# Reading a Binder for a NUDIX Domain Protein, Mutation by Mutation

The target is a NUDIX domain-containing protein from Chloroflexota, and the binder is a 65-residue minibinder.

Target sequence: MAGKRDFGMGQIVEAVSAGAIILREVEGKLKIALAQHQKSPDDWALPKGHVEPGETIEQTARREVYEETGLSNIQLIKYLGLVTRQSVRDTGVIQLKKIHYYLAYSPIGHSEELPTDAKFKGVAWFTPEEILALVPHKEDLTFLKEQLEPLFS

Starting binder sequence: SRRMRNRVLQGLINLFNASVEEFGLSKKEEQKLLRVLVRAMIAVHRTFRALAEALGVSEDSDDDD

Co-folded model of the target and the binder:
């Protein structure tokens, strides 16, 4: 914390999101769902999005999962925790992103797995090893390793 | 049926969460039990699929298919 400021000093803007790490057995292996962004074939992410007015964190997670992957009727197992990401805007404002994640299981793998959110084109299932290569944010990777490594070992 | 399978899966999840609370499981103990839960959920899914195949019925008669 600097005791000095210029323009825009010390202001923090908070954004709260929720999503899920969703498990399924695929081809005899336990895999995790990632949503594919429309804009790039290499742009994969855990399904998540902003909490809207009047929603609980759980309601947000279920809605965003459905919108971004088409997965409905997921079985929520437990709340896993919070990932925090921070960025600094060119105005000096700090953006603090808080992303709540649930662990879930999805037993159904069939044709109704299409996003309703136009920014996304599909869902695919990946091993934990594959996810480490695909997830771009270090904070998400650390969280995944902490939460999932004992489950898969 | 999809409804019956989901009720069984939810029952397993409820049992897991109740066990963590009742026995005051450490984080390590909870993670071990979570692994058991996930394997049990997979087994339930496989069983219902096998029953549907044996009876000549479709698992996908529910909401999604």

Every structure and every outcome described here is computed by a model; none has been measured in an experiment.

## Variant 1: threonine in place of Asn6, valine in place of Ile13

Both mutations sit on the binder's first helix. In the parent, Asn6 only grazes the target's Gln75 and Pro107, while Ile13 rests against Gln75 and Ile77. The pair, applied to this binder, is predicted to yield a looser binder of the target, so the parent stays as it is. Val13 keeps Ile77 but loses Gln75, which the binder's Met41 now reaches. Valine is smaller than isoleucine and may fill the space less well, though the two mutations can't be separated here.

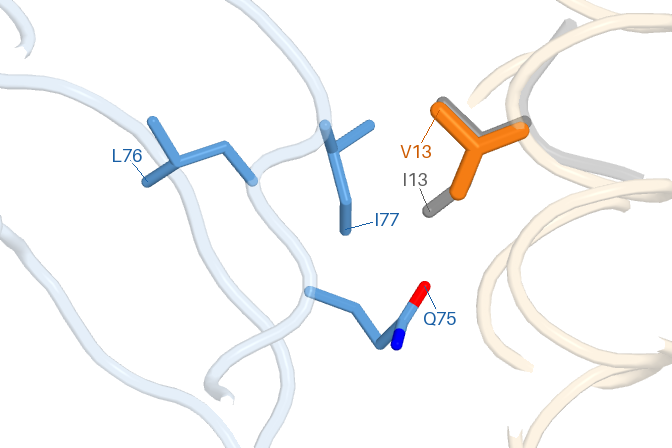
Valine in place of the binder's Ile13, near the target's Gln75, Leu76 and Ile77; the old side chain is gray, the new one orange and the target blue. Dashes in these pictures mark polar contacts in a single prediction; only those that persist from model to model count as bonds in the text.

## Variant 2: isoleucine in place of Leu34

Leu34 is on the binder's second helix, where it nestles between the target's Leu103 and Leu151. Versus the parent, the isoleucine variant is probably the weaker binder, and leucine stays. Ile34 still meets Leu103 but no longer Leu151. New contacts appear elsewhere, including a hydrogen bond from the binder's Asn6 to the target's Asn73, yet they don't seem to compensate. The two side chains are equally greasy, so the difference is likely one of shape.

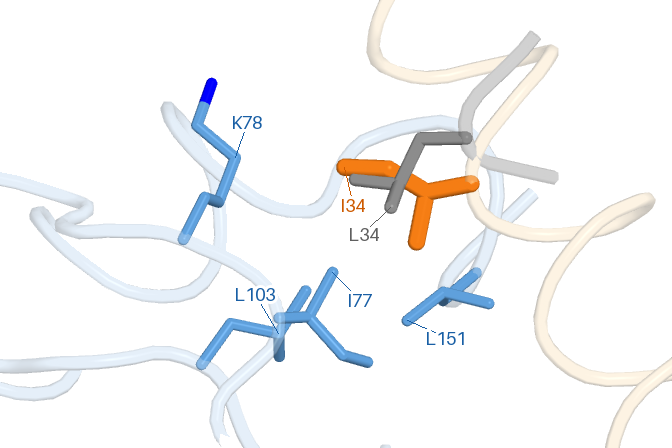
Isoleucine in place of the binder's Leu34, with the target's Ile77, Lys78, Leu103 and Leu151.

## Variant 3: valine in place of Leu34

The same position, the same parent, and the same two target leucines, Leu103 and Leu151, in contact with Leu34. Swapping in valine is predicted to leave the binder a much weaker binder of the target, so Leu34 is kept. The model can't place this variant on the target with any confidence, so there are no new contacts to interpret. A plausible reason is size: valine is one carbon shorter than leucine and offers less oily surface.

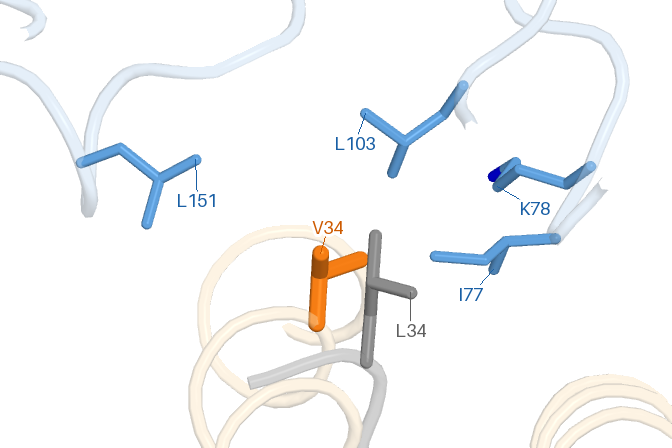
Valine in place of the binder's Leu34, with the target's Ile77, Lys78, Leu103 and Leu151.

## Variant 4: histidine in place of Asn17, aspartate in place of Ser58

Asn17, on the first helix, hydrogen-bonds through its side chain to the backbone of the target's Ile77. Ser58, in the loop after the second helix, has no steady contact with the target. This pair of mutations, applied to the binder, is predicted to yield a tighter binder of the target, and both are carried forward into a new parent. His17 keeps the bond to Ile77 and also lies against Lys78. Asp58 still touches nothing steadily, while the binder's Arg2 gains a hydrogen bond to the target's His110. The larger histidine ring probably helps, but aspartate's share is untested.

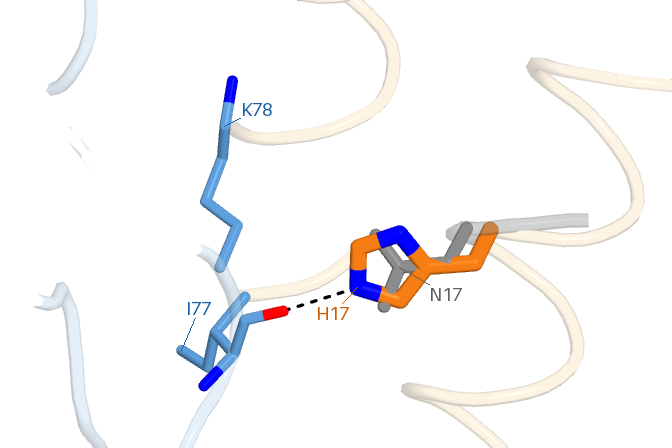
Histidine in place of the binder's Asn17, with the target's Ile77 and Lys78.

## Variant 5: asparagine in place of Ile42

Ile42, on the second helix, lies against the target's Glu25 in the new parent. Versus that parent, the asparagine variant is probably the weaker binder, and isoleucine stays. The whole pose shifts. Residue 42 now hydrogen-bonds to the target's Tyr105, but through its backbone, not its new side chain. Arg5 loses Pro107 and Leu9 loses Tyr105, while other binder residues find new partners. Putting a polar side chain where an oily one sat is the likely trouble.

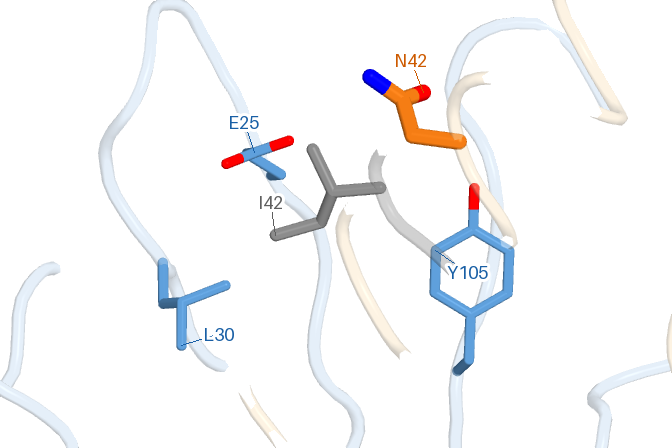
Asparagine in place of the binder's Ile42, with the target's Glu25, Leu30 and Tyr105.

## Variant 6: isoleucine in place of Leu34

This mutation now meets the parent carrying His17 and Asp58, in which Leu34 touches the target's Lys78, Leu103 and Leu151. Swapping in isoleucine will, by prediction, leave the binder a weaker binder of the target; leucine remains. Ile34 holds Lys78 and Leu151 but lets go of Leu103. On the earlier parent it was Leu151 that went missing. In both settings, isoleucine seems unable to satisfy the two target leucines at once.

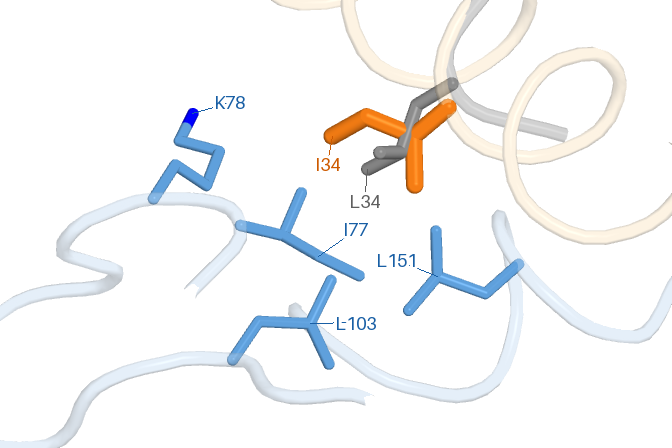
Isoleucine in place of the binder's Leu34 on the newer parent, with the target's Ile77, Lys78, Leu103 and Leu151.

## Variant 7: aspartate in place of Glu59

Glu59 is in the binder's C-terminal loop, with only a glancing contact to the target's Ile108. Aspartate here, applied to this binder, is predicted to yield a binder of the target equivalent to the parent, which is left unchanged. Asp59 makes no steady contact at all. The charge is the same, the side chain is shorter, and there was little contact to lose.

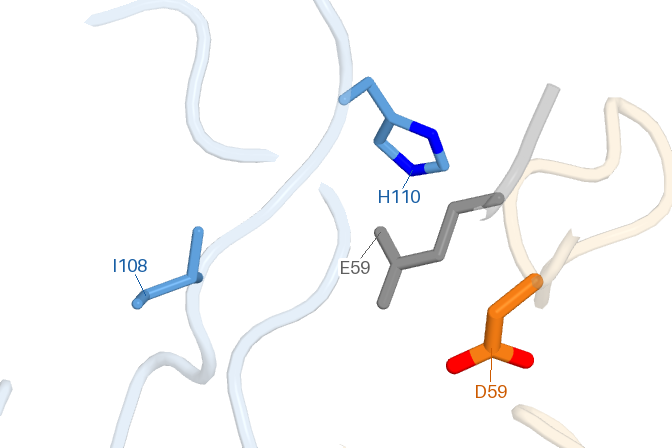
Aspartate in place of the binder's Glu59, with the target's Ile108 and His110.

## Variant 8: glutamate in place of His17

In the parent, His17 hydrogen-bonds to the backbone of the target's Ile77 and lies against Lys78. Versus the parent, the glutamate variant is probably a far weaker binder, and histidine stays. On paper, a negative charge near a lysine sounds attractive. In the model, though, Glu17 merely brushes Ile77 and has no contact with Lys78. The loss of both histidine contacts is the likeliest explanation.

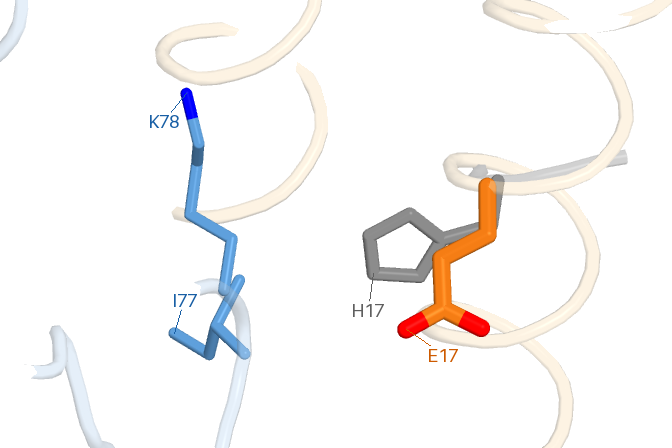
Glutamate in place of the binder's His17, with the target's Ile77 and Lys78.

## Variant 9: alanine in place of Ile13

Ile13 sits one side of the first helix against the target's Gln75 and Ile77. Swapping in alanine is predicted to leave the binder a much weaker binder of the target, so isoleucine is retained. The model finds no placement it trusts, and so no contacts can be read. Alanine removes most of the oily side chain, which probably leaves too little to hold this patch.

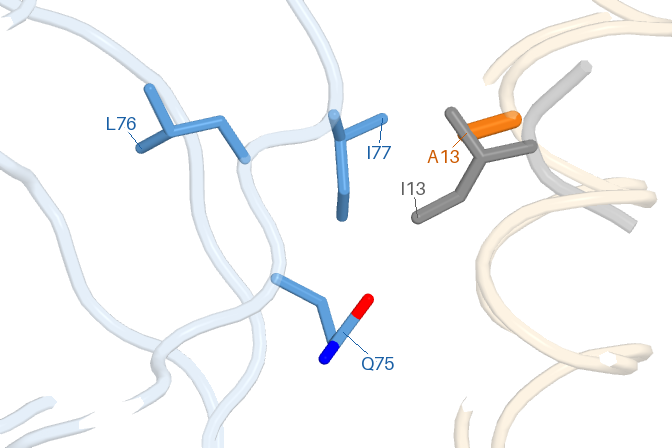
Alanine in place of the binder's Ile13, with the target's Gln75, Leu76 and Ile77.

## Variant 10: lysine in place of Asn6, asparagine in place of Arg46

Asn6 skims the target's Gln75 and Pro107. Arg46, on the second helix, forms a salt bridge with the target's Glu25. The two mutations, applied together, are predicted to yield a looser binder of the target, and neither is kept. Lys6 still just skims Gln75, and Asn46 hardly meets Glu25. Contacts made by the binder's Arg2, Arg5 and His45 also vanish. Asparagine has no charge to pair with Glu25, a likely cost, although lysine's part is unresolved.

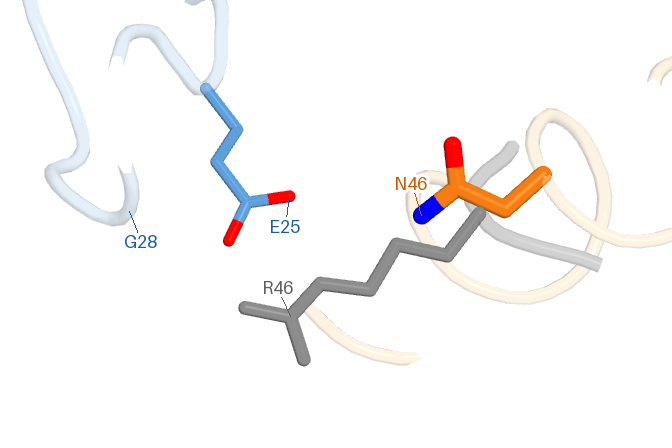
Asparagine in place of the binder's Arg46, with the target's Glu25 and Gly28.

## Variant 11: leucine in place of Met41

Met41, on the second helix, rests against the target's Ile77 and Tyr105. Versus the parent, the leucine variant is probably an equally good binder, and the parent keeps its methionine. Leu41 touches the same two residues. Both side chains are oily and similar in bulk, which fits the even result.

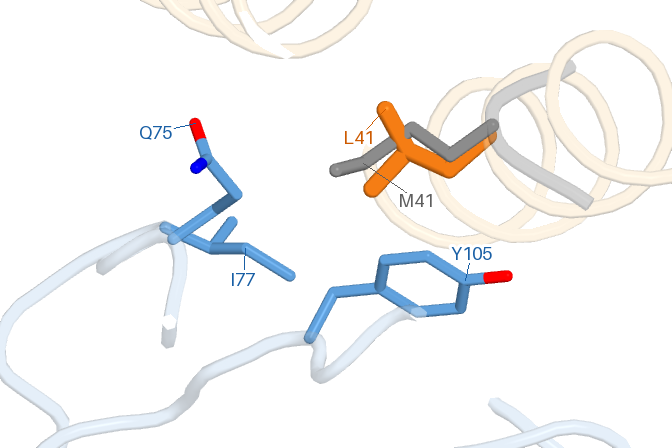
Leucine in place of the binder's Met41, with the target's Gln75, Ile77 and Tyr105.

## Variant 12: lysine in place of Glu30, alanine in place of Glu59

Glu30, on the second helix, forms a salt bridge with the target's Lys78; Glu59 lightly touches Ile108. Swapping in both mutations will, by prediction, leave the binder a weaker binder of the target, and both glutamates stay. Neither new residue has a steady contact, and the binder's Arg35 loses its hydrogen bond to the backbone of Ser153. Lysine facing lysine replaces attraction with repulsion, the probable main cost, though alanine isn't tested alone.

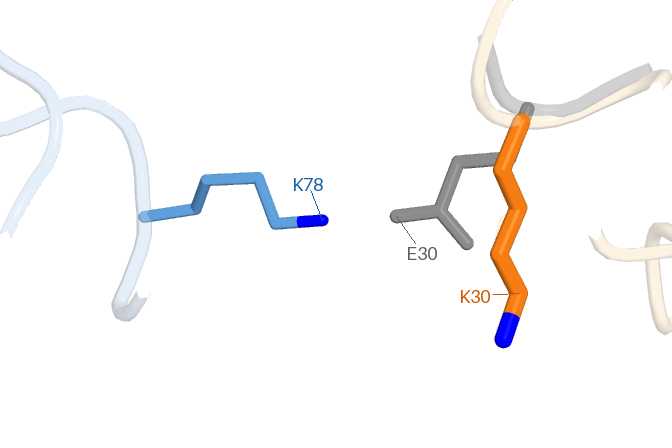
Lysine in place of the binder's Glu30, with the target's Lys78.

## Variant 13: arginine in place of Glu59

Glu59 has its slight contact with the target's Ile108, and arginine reverses its charge. This mutation, applied to the binder, is predicted to yield a binder of the target equivalent to the parent, which carries on with glutamate. Arg59 has no steady contact, while the binder's His45 gains a hydrogen bond to the backbone of Ile108. Even a reversed charge seems to matter little at a position so lightly engaged.

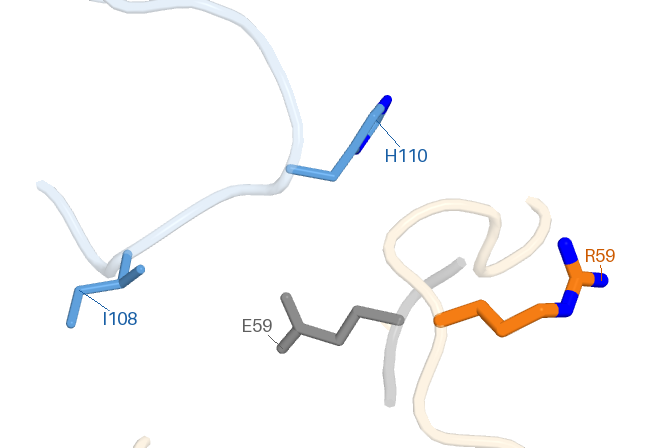
Arginine in place of the binder's Glu59, with the target's Ile108 and His110.

## Variant 14: leucine in place of Gln31, tyrosine in place of Leu34

Gln31 lies against the target's Pro150, and Leu34 touches Lys78, Leu103 and Leu151. Versus the parent, the double variant is probably a far weaker binder, and neither mutation is kept. Leu31 still meets Pro150. Tyr34 touches Ile77 and Lys78 but neither target leucine. The bulky ring may fit poorly where leucine sat, though the pair is only seen together.

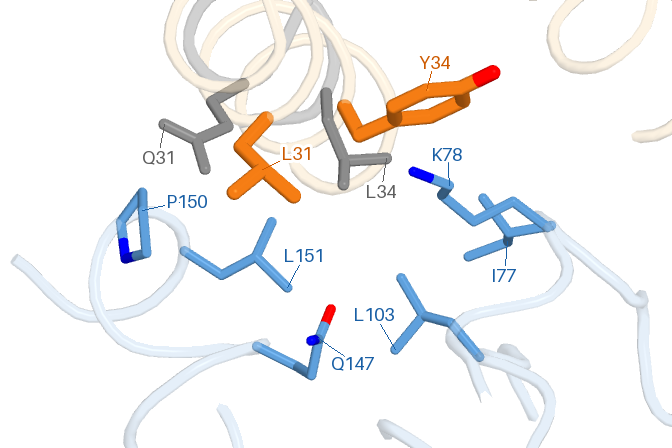
Leucine in place of the binder's Gln31 and tyrosine in place of Leu34, with the target's Ile77, Lys78, Leu103, Gln147, Pro150 and Leu151.

## Variant 15: aspartate in place of His45

His45, on the second helix, hydrogen-bonds to the target's Tyr105 and lies against Pro107 and Ile108. Swapping in aspartate is predicted to leave the binder a stronger binder of the target, and Asp45 joins the parent. It keeps the Tyr105 bond and the Pro107 contact, and its side chain adds a hydrogen bond to the backbone of Ile108. Contacts from the binder's Arg2 and Arg35 disappear, so the gain isn't free. A compact side chain rich in hydrogen-bonding capacity probably suits this spot.

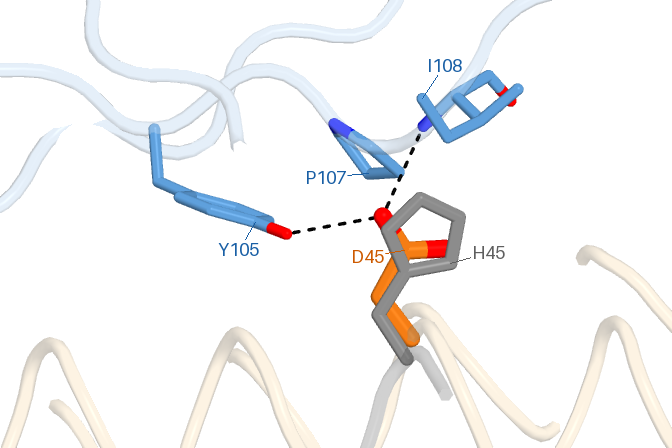
Aspartate in place of the binder's His45, with the target's Tyr105, Pro107 and Ile108.

## Variant 16: tyrosine in place of Phe16, proline in place of Glu59

Phe16, on the first helix, has no steady contact with the target, and Glu59 now just grazes His110. The pair, applied to this binder, is predicted to yield a binder of the target equivalent to the parent, so neither is adopted. Tyr16 reaches Lys78 only faintly, and Pro59 touches nothing steadily. Ile13 loses Gln75 while Asp45 and Arg49 gain contacts with Ile108, a mixture consistent with no net change.

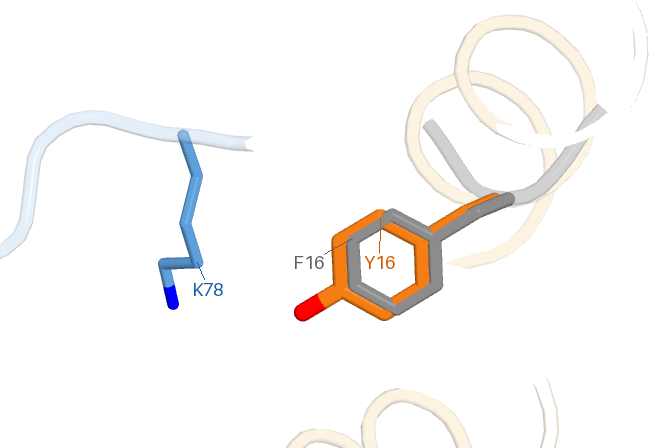
Tyrosine in place of the binder's Phe16, with the target's Lys78.

## The final design and what this target wants

The best design is the parent from variant 15, carrying His17, Asp45 and Asp58. It is predicted to bind far better than the starting binder.

Final binder sequence: SRRMRNRVLQGLINLFHASVEEFGLSKKEEQKLLRVLVRAMIAVDRTFRALAEALGVDEDSDDDD

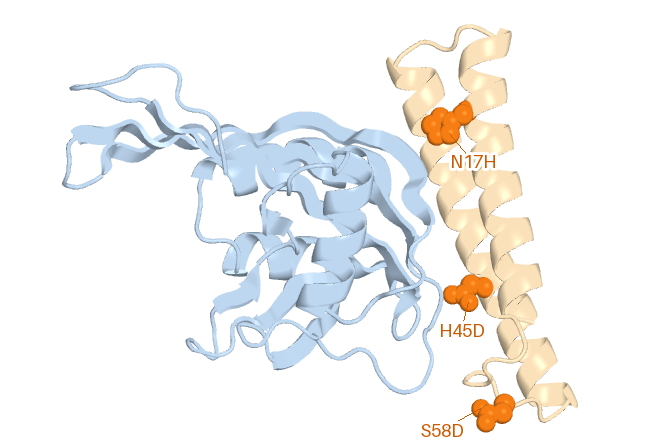
The whole final complex, with the target in pale blue, the binder in pale orange, and the side chains that differ from the start as orange spheres.

The predictions favor an oily core framed by well-placed polar partners. Position 34 is the most demanding: leucine reaches the target's Leu103 and Leu151, and isoleucine, valine and, in a double variant, tyrosine all fare worse. Position 13 wants isoleucine's bulk against Gln75 and Ile77; alanine is costly, and valine loses out in company with another mutation. Position 42 favors an oily side chain over asparagine, while position 41 accepts methionine or leucine.

Around that core, position 17 calls for a side chain that bonds to the backbone of Ile77 and lies against Lys78. Histidine does both; glutamate does neither well. Position 45 favors aspartate over histidine, beside Tyr105, Pro107 and Ile108. Charges should complement the target: Glu30 faces Lys78 and Arg46 faces Glu25. Losing either pairing goes with a weaker prediction, though each time a second mutation is present.

Position 59 is forgiving, with aspartate and arginine both neutral, so it offers little leverage. The things to avoid are trimming the oily contacts, burying polar groups among them, and assuming that an opposite charge nearby guarantees a contact.